Mutating a minibinder against HPr

The target is an HPr family phosphocarrier protein from the Bacteroidota/Chlorobiota group.

Target sequence: MITKKVTVRMKAGLHARPSSMLVKTASGFVSDFMIELQGYRINGKSILGIMMLAAECGTELQLMMDGPDEHEAMDAVVRLFAANFSEEGEAQERGEERGDEKGDDHGDEKGDDHG

Starting binder: DNKDEKILGSDIDEERGRSLIVFEKKGKFYLRLRDSKGKVRTLQLKMTEKGDVKVSGPISYEELLNYTDDKEIAKLMIEDINRGAKNQ

A model of the two together, with the target as the first chain:
């Protein structure tokens, strides 16, 4: 189980459309997903539950993921919050390349010994 | 009157006069549905100990489409309703 805090940045809060995007994304993973706000804990795969949180702009939520794909699930959901539920993604789509797709060269410190 | 209601979320179709509103009143949660003819249905929402949502009274996917054109939202709400029924 892992936890992480995110902040709602949508002016209208987690209303119906961002809530459906969140549920759709999280439902692509097998991990259990819970959201906690001020002692209330709801199933993050429940669109009605998310709306009942009434998370307004500026609200900090604690996300909890528990399962075999918990890291991937957390990363996907955190990216939704960071992209403000697609508005930022449209602006970045004009970039030449999406680094996410490459998997990158993290592998290694190839030990670049050019020295 | 509605002064004690806190709107928590909504899907409003002004062109057809339809709406789907989640609200809180006196510590209880509700889903208010208004169709294009102005007919209103209100269901109570209750959070279970497991964090799921139980909805009072039956509603089908087809009925939900009277209140919204957003098939994804309607489908997700039906999934909530089915999940709550299975937890009984």
């Amino acid at each position: 189980m892992i936890t992480k805090k995110v902040t709602v940045r949508m002016k209208a809060g987690l209303h119906a459309r961002p809530s459906s995007m969140l549920v759709k994304t999280a439902s692509g993973f097998v991990s259990d997903f819970m959201i906690e706000l001020q002692g209330y804990r709801i199933n993050g795969k429940s669109i009605l539950g998310i709306m009942m949180l009434a998370a307004e702009c500026g609200t900090e939520l604690q996300l909890m993921m528990d399962g075999p794909d918990e890291h991937e699930a957390m990363d996907a959901v955190v990216r939704l919050f960071a992209a403000n539920f697609s508005e930022e993604g449209e602006a970045q789509e004009r970039g030449e390349e999406r680094g996410d797709e490459k998997g990158d060269d993290h592998g290694d410190e190839k030990g670049d010994d050019h020295g | 009157d509605n002064k004690d209601e806190k709107i928590l979320g909504s899907d409003i179709d002004e062109e057809r006069g339809r709406s789907l509103i989640v609200f809180e009143k006196k510590g209880k949660f509700y889903l208010r549905l208004r169709d294009s003819k102005g007919k209103v249905r209100t269901l109570q929402l209750k959070m279970t100990e497991k964090g799921d949502v139980k909805v009072s009274g039956p509603i089908s996917y087809e009925e939900l489409l009277n209140y919204t054109d957003d098939k994804e939202i309607a489908k997700l709400m039906i999934e909530d309703i089915n999940r709550g029924a299975k937890n009984q």

All structures and binding effects here are computed, not measured, and may be mistaken.

1. Problem: The binder's L76, in helix 2, rests against target S20, V23 and I47. Does L76->A leave affinity intact? Solution: No, predicted affinity actually increases, and this design becomes the reference, the base for later steps until another improves on it. Alanine keeps target V23 and I47 but releases S20, suggesting that leucine is bulkier than this spot needs.

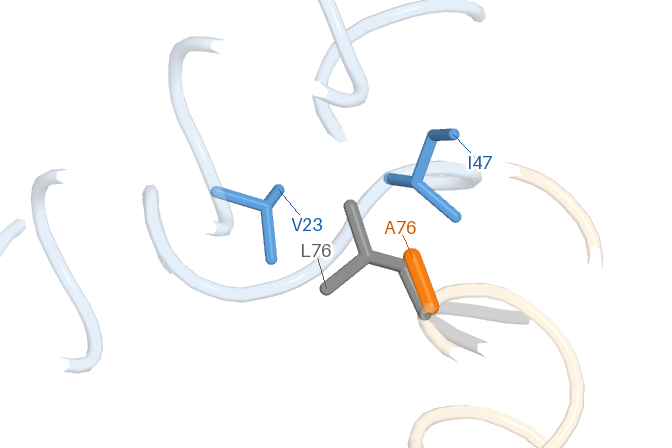
L76->A beside target V23 and I47, with the old side chain gray, the new one orange and target residues blue. Dashes in these pictures mark polar contacts in a single prediction; the description keeps to bonds found in a majority of the models.

2. Problem: Binder loop residue D1 has no lasting target contact, and G9, in strand 1, grazes target M51. Would swapping in D1->S/G9->A be an upgrade? Solution: Yes, a predicted upgrade, and both mutations join the reference. A9 packs against target M51, and binder I73 gains target S20. The added methyl plausibly improves hydrophobic packing, though neither mutation is tested alone.

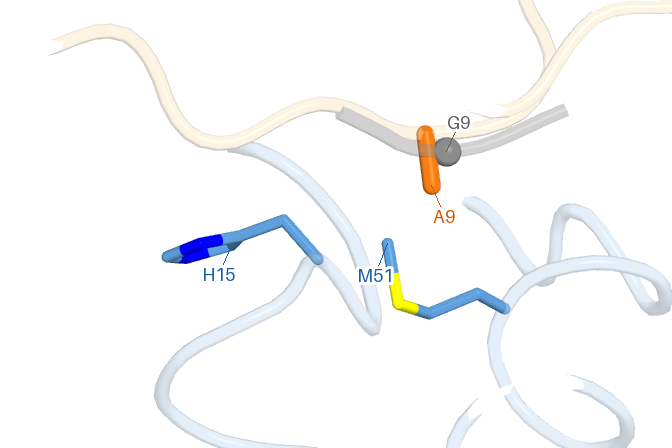
G9->A with target H15 and M51.

3. Problem: Binder D52, in strand 5, hydrogen-bonds to target N43, while E72, in helix 2, forms a salt bridge with target K24. How does D52->Y/E72->A compare with the reference? Solution: It probably underperforms and is dropped. Y52 meets target N43 without the hydrogen bond, and A72 only brushes target S20. Either lost polar interaction could explain the decline.

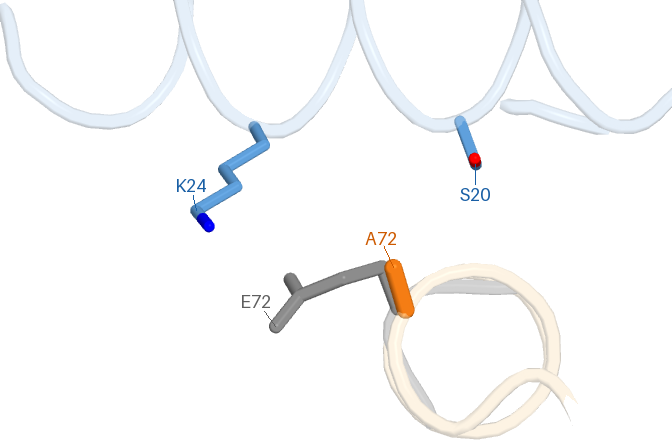
E72->A with target S20 and K24.

4. Problem: Binder F29, in strand 3, leans on target M52. Does F29->K preserve affinity? Solution: Yes, predicted affinity is about the same, so the reference stands. Lysine still reaches target M52 as other contacts shift, perhaps because its hydrocarbon stem substitutes for the ring.

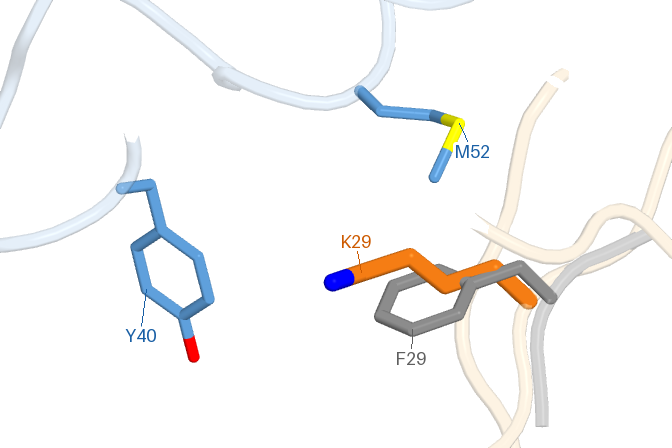
F29->K with target Y40 and M52.

5. Problem: Binder loop residue K50 skims target M34. D80, in the binder's helix 2, hydrogen-bonds to target S46 and the backbone of I47 and L48. Would K50->I/D80->F be an upgrade? Solution: No, a large predicted downgrade, with no reliable bound arrangement. Phenylalanine cannot make aspartate's hydrogen bonds, a likely cause, although the loop mutation may contribute.

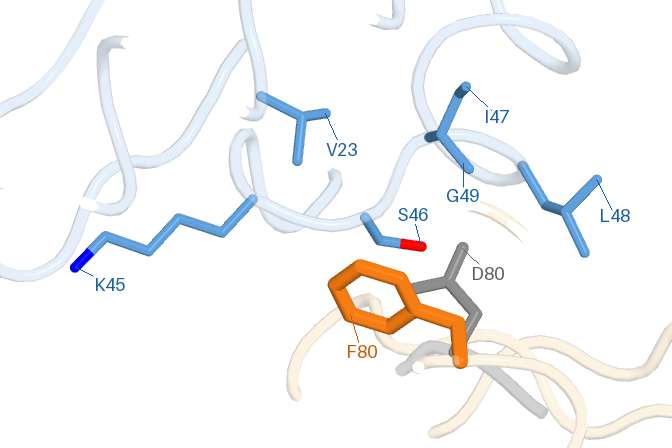
D80->F with target V23, K45, S46, I47, L48 and G49.

6. Problem: Binder L8, in strand 1, contacts target A54, and L31, in strand 3, just reaches target L48. How does L8->M/L31->Y fare against the reference? Solution: It probably underperforms by a wide margin. M8 contacts target M52 and A54, and Y31 presses on target L48. These added contacts do not explain the loss, though tyrosine might crowd the interface.

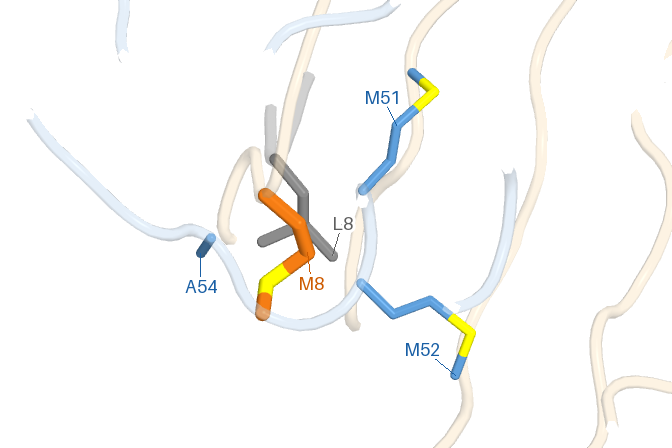
L8->M with target M51, M52 and A54.

7. Problem: Binder F29 touches target M52, and V53, in strand 5, sits against target L48 and M52. Does F29->Y/V53->K leave affinity intact? Solution: No, predicted affinity drops sharply. Both positions keep their partners and K53 adds target G49, but binder M47 loses target I42 and M52. Placing a charge among hydrophobic residues may be costly, as may the new hydroxyl.

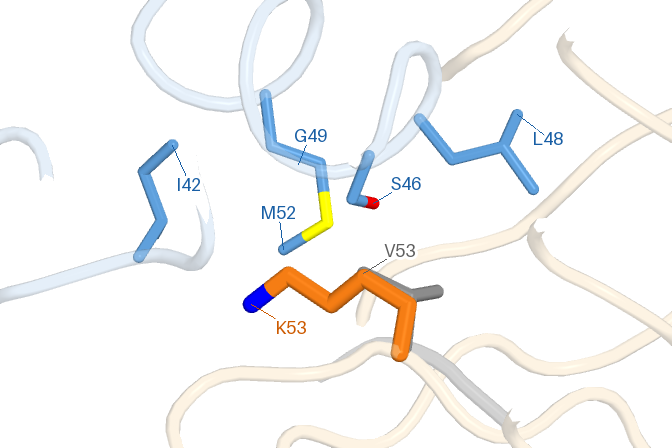
V53->K with target I42, S46, L48, G49 and M52.

8. Problem: In the binder's helix 2, M77 lies against target I47 and L48, while E79 grazes target S27. Suppose someone swaps in M77->W/E79->H. Is that an upgrade? Solution: No, a steep predicted downgrade. W77 keeps the same partners, H79 has no stable contact, and binder E72 loses its salt bridge to target K24. The bulky tryptophan may nudge the helix out of place.

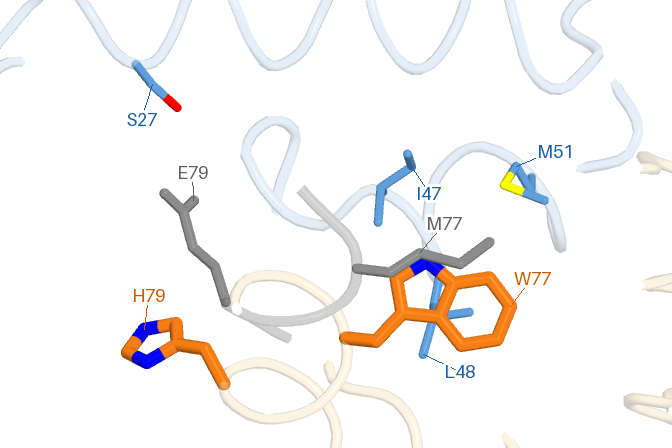
M77->W/E79->H with target S27, I47, L48 and M51.

9. Problem: Binder E79 makes only glancing contact with target S27. How does E79->Q compare with the reference? Solution: It probably matches it and is not kept. Q79 brushes target V23 and S27, so its lost charge seems dispensable. The salt bridge to target K24 disappears here too, suggesting that this loss alone does not explain step 8.

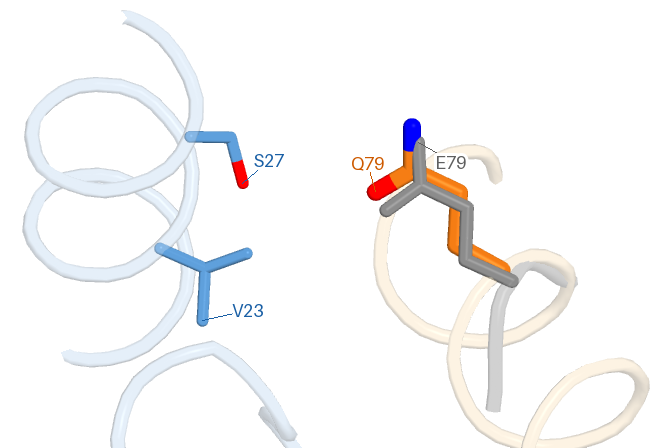
E79->Q with target V23 and S27.

10. Problem: Binder V53 contacts target L48 and M52, and I73, in helix 2, contacts target A16, S20 and I47. Does affinity survive V53->I/I73->V? Solution: Yes, predicted affinity is roughly unchanged, and the reference stays. Both positions retain their partners, and I53 adds target G49. Similar branched hydrophobic side chains seem acceptable, although opposing effects could cancel.

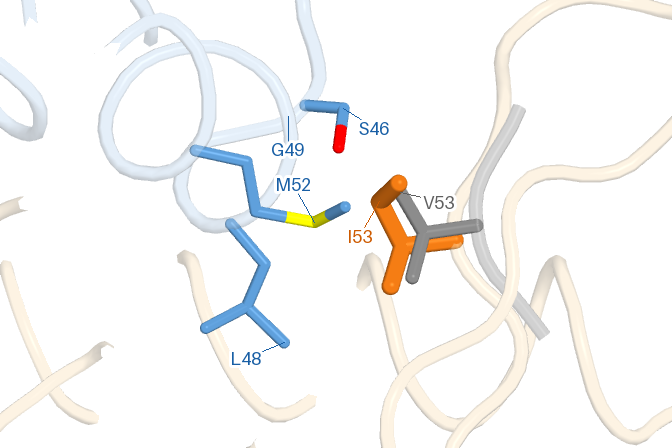
V53->I with target S46, L48, G49 and M52.

11. Problem: Binder G51, in strand 5, shares a backbone hydrogen bond with target N43. Would G51->L be an upgrade? Solution: No, it is predicted to be more of a wash, so glycine stays. Leucine loses that bond and settles against target M34, R41 and I42. There appears to be room for a side chain, but little reward.

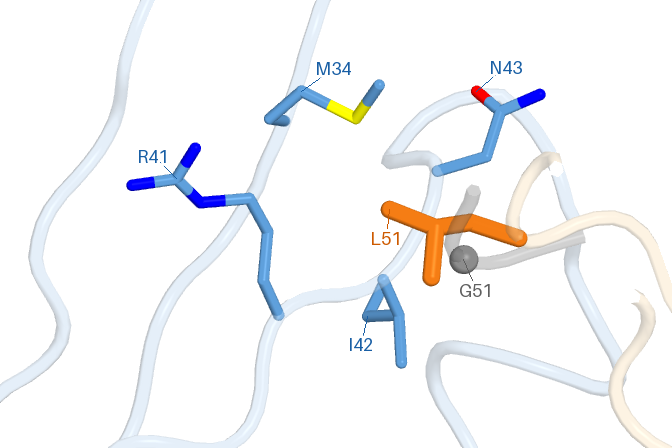
G51->L with target M34, R41, I42 and N43.

12. Problem: Binder L8 meets target A54, binder L31 grazes target L48, and binder M77 meets target I47 and L48. How does L8->G/L31->F/M77->W measure up? Solution: It probably falls far short of the reference. G8 only skims target M51 and A54, F31 packs against target L48, and W77 keeps its partners. Lost packing at position 8 or crowding by either ring could be responsible.

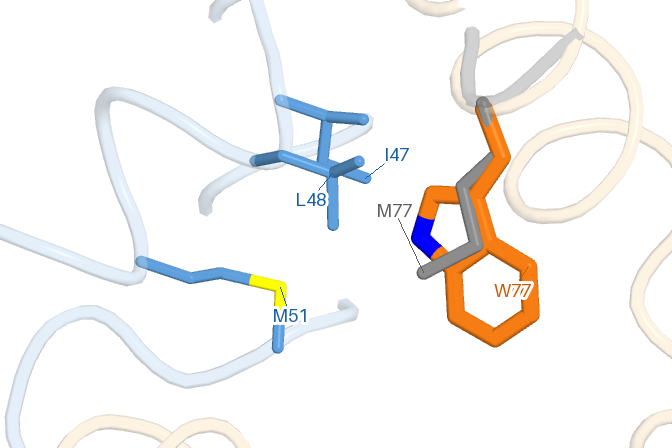
M77->W with target I47, L48 and M51.

13. Problem: Binder S10, in strand 1, lightly touches target H15, A16 and M51, while L45, in strand 4, rests on target L48 and M52. Does S10->M/L45->V leave affinity intact? Solution: No, predicted affinity drops. M10 brushes only target A16, and V45 retains both partners. The shorter valine may pack less snugly, or methionine may fit poorly.

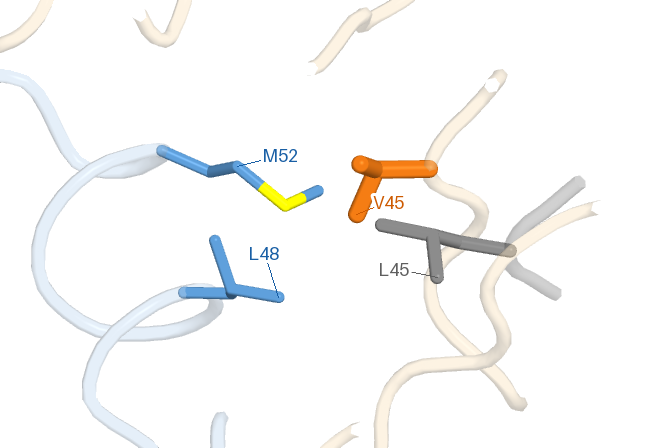
L45->V with target L48 and M52.

14. Problem: In the binder's strand 1, L8 contacts target A54 and D11 contacts target A16. Binder D80 hydrogen-bonds to target S46, I47 and L48. Would L8->K/D11->P/D80->H be an upgrade? Solution: No, a severe predicted downgrade, and the binder cannot be placed with confidence. As in step 5, losing the aspartate is a suspect, but proline could distort the strand and lysine adds charge at a nonpolar contact.

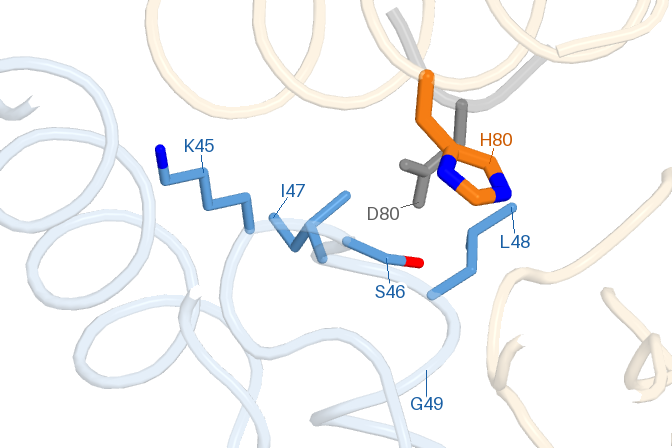
D80->H with target K45, S46, I47, L48 and G49.

15. Problem: Binder L8 sits against target A54, and binder L45 against target L48 and M52. How does L8->W/L45->Y compare with the reference? Solution: It probably underperforms heavily. W8 shifts to target M52, Y45 keeps its partners, and binder V53 loses target M52. The larger rings may disrupt packing around that methionine.

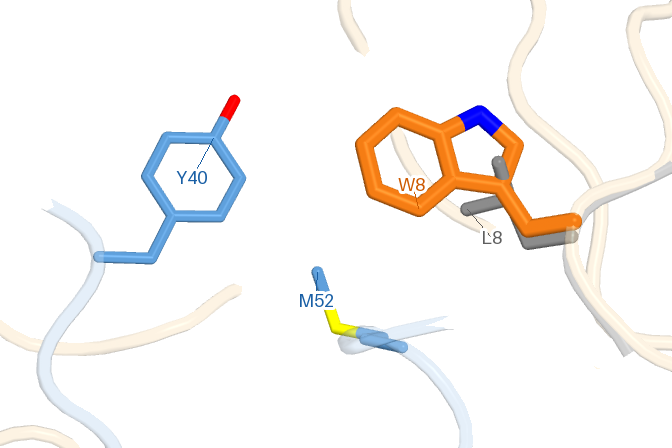
L8->W with target Y40 and M52.

16. Problem: Binder G51 pairs with the backbone of target N43. Does G51->Q leave affinity intact? Solution: Yes, predicted affinity holds about level, and the reference is unchanged. Glutamine keeps the hydrogen bond and adds target M34, R41 and I42, again suggesting that extra packing here is worth little.

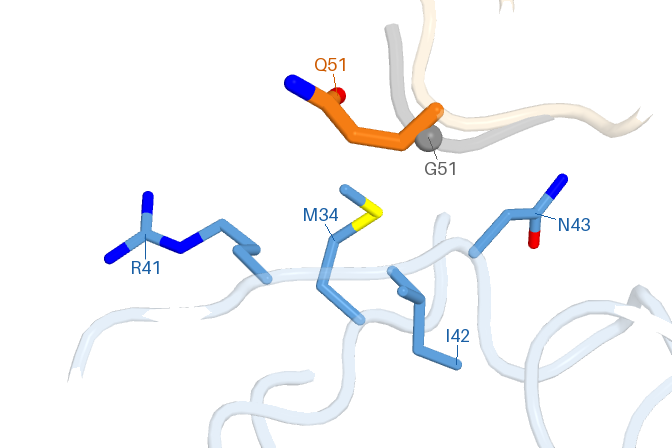
G51->Q with target M34, R41, I42 and N43.

17. Problem: Binder loop residue E14 has no persistent target contact, binder E72 forms a salt bridge with target K24, and binder M77 contacts target I47 and L48. Would E14->Y/E72->D/M77->I be an upgrade? Solution: Yes, a predicted upgrade, and all three mutations are kept. Y14 finds no stable partner, D72 preserves the salt bridge, and I77 retains only target L48. The contacts do not explain the gain, though more compact side chains might seat helix 2 better.

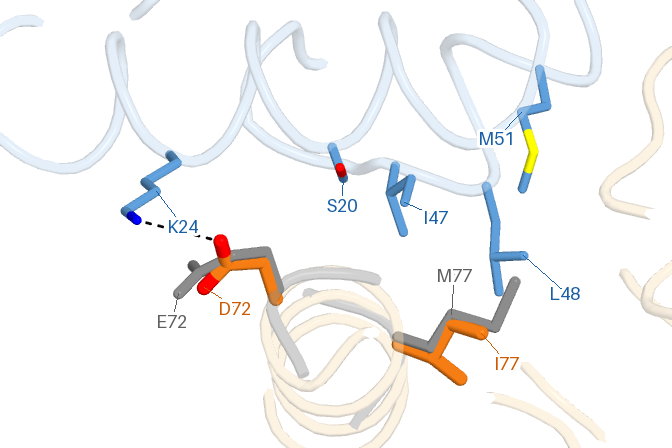
E72->D/M77->I with target S20, K24, I47, L48 and M51.

The best design carries D1->S/G9->A/E14->Y/E72->D/L76->A/M77->I. It is predicted to bind far better than the start, with a confidently modelled interface.

Final binder: SNKDEKILASDIDYERGRSLIVFEKKGKFYLRLRDSKGKVRTLQLKMTEKGDVKVSGPISYEELLNYTDDKDIAKAIIEDINRGAKNQ

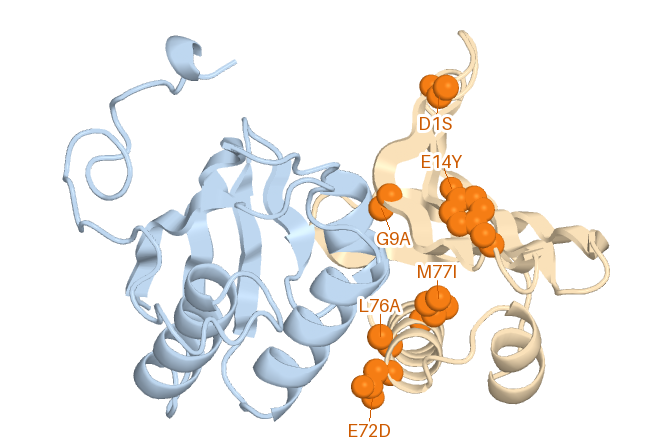
The final complex, with the target pale blue, the binder pale orange and side chains that differ from the start as orange spheres.

What does this target want from a binder? The predictions favor a close hydrophobic fit around target I47, L48, M51 and M52. Binder L8, V22, F29, L45, M47, V53, I73 and I77 supply it, mostly with medium-sized aliphatic side chains. Alanine is favored at binder position 76, the only gain traced to a single mutation, and possibly at 9.

Among polar contacts, the predictions favor keeping binder D80, which hydrogen-bonds to target S46 and the neighboring backbone. They also lean toward a hydrogen-bonding residue at binder position 52 for target N43, and an acid at 72 for target K24. In the final model, binder R83 also bonds to the backbone of target K45.

Binder positions 29, 51 and 79 tolerate the single mutations tried, without clear benefit. The predictions disfavor designs that replace binder D80 or L8, put aromatic rings at 31, 45 or 77, shorten L45, or place lysine at 53, though each of these warnings comes from mutations made in combination.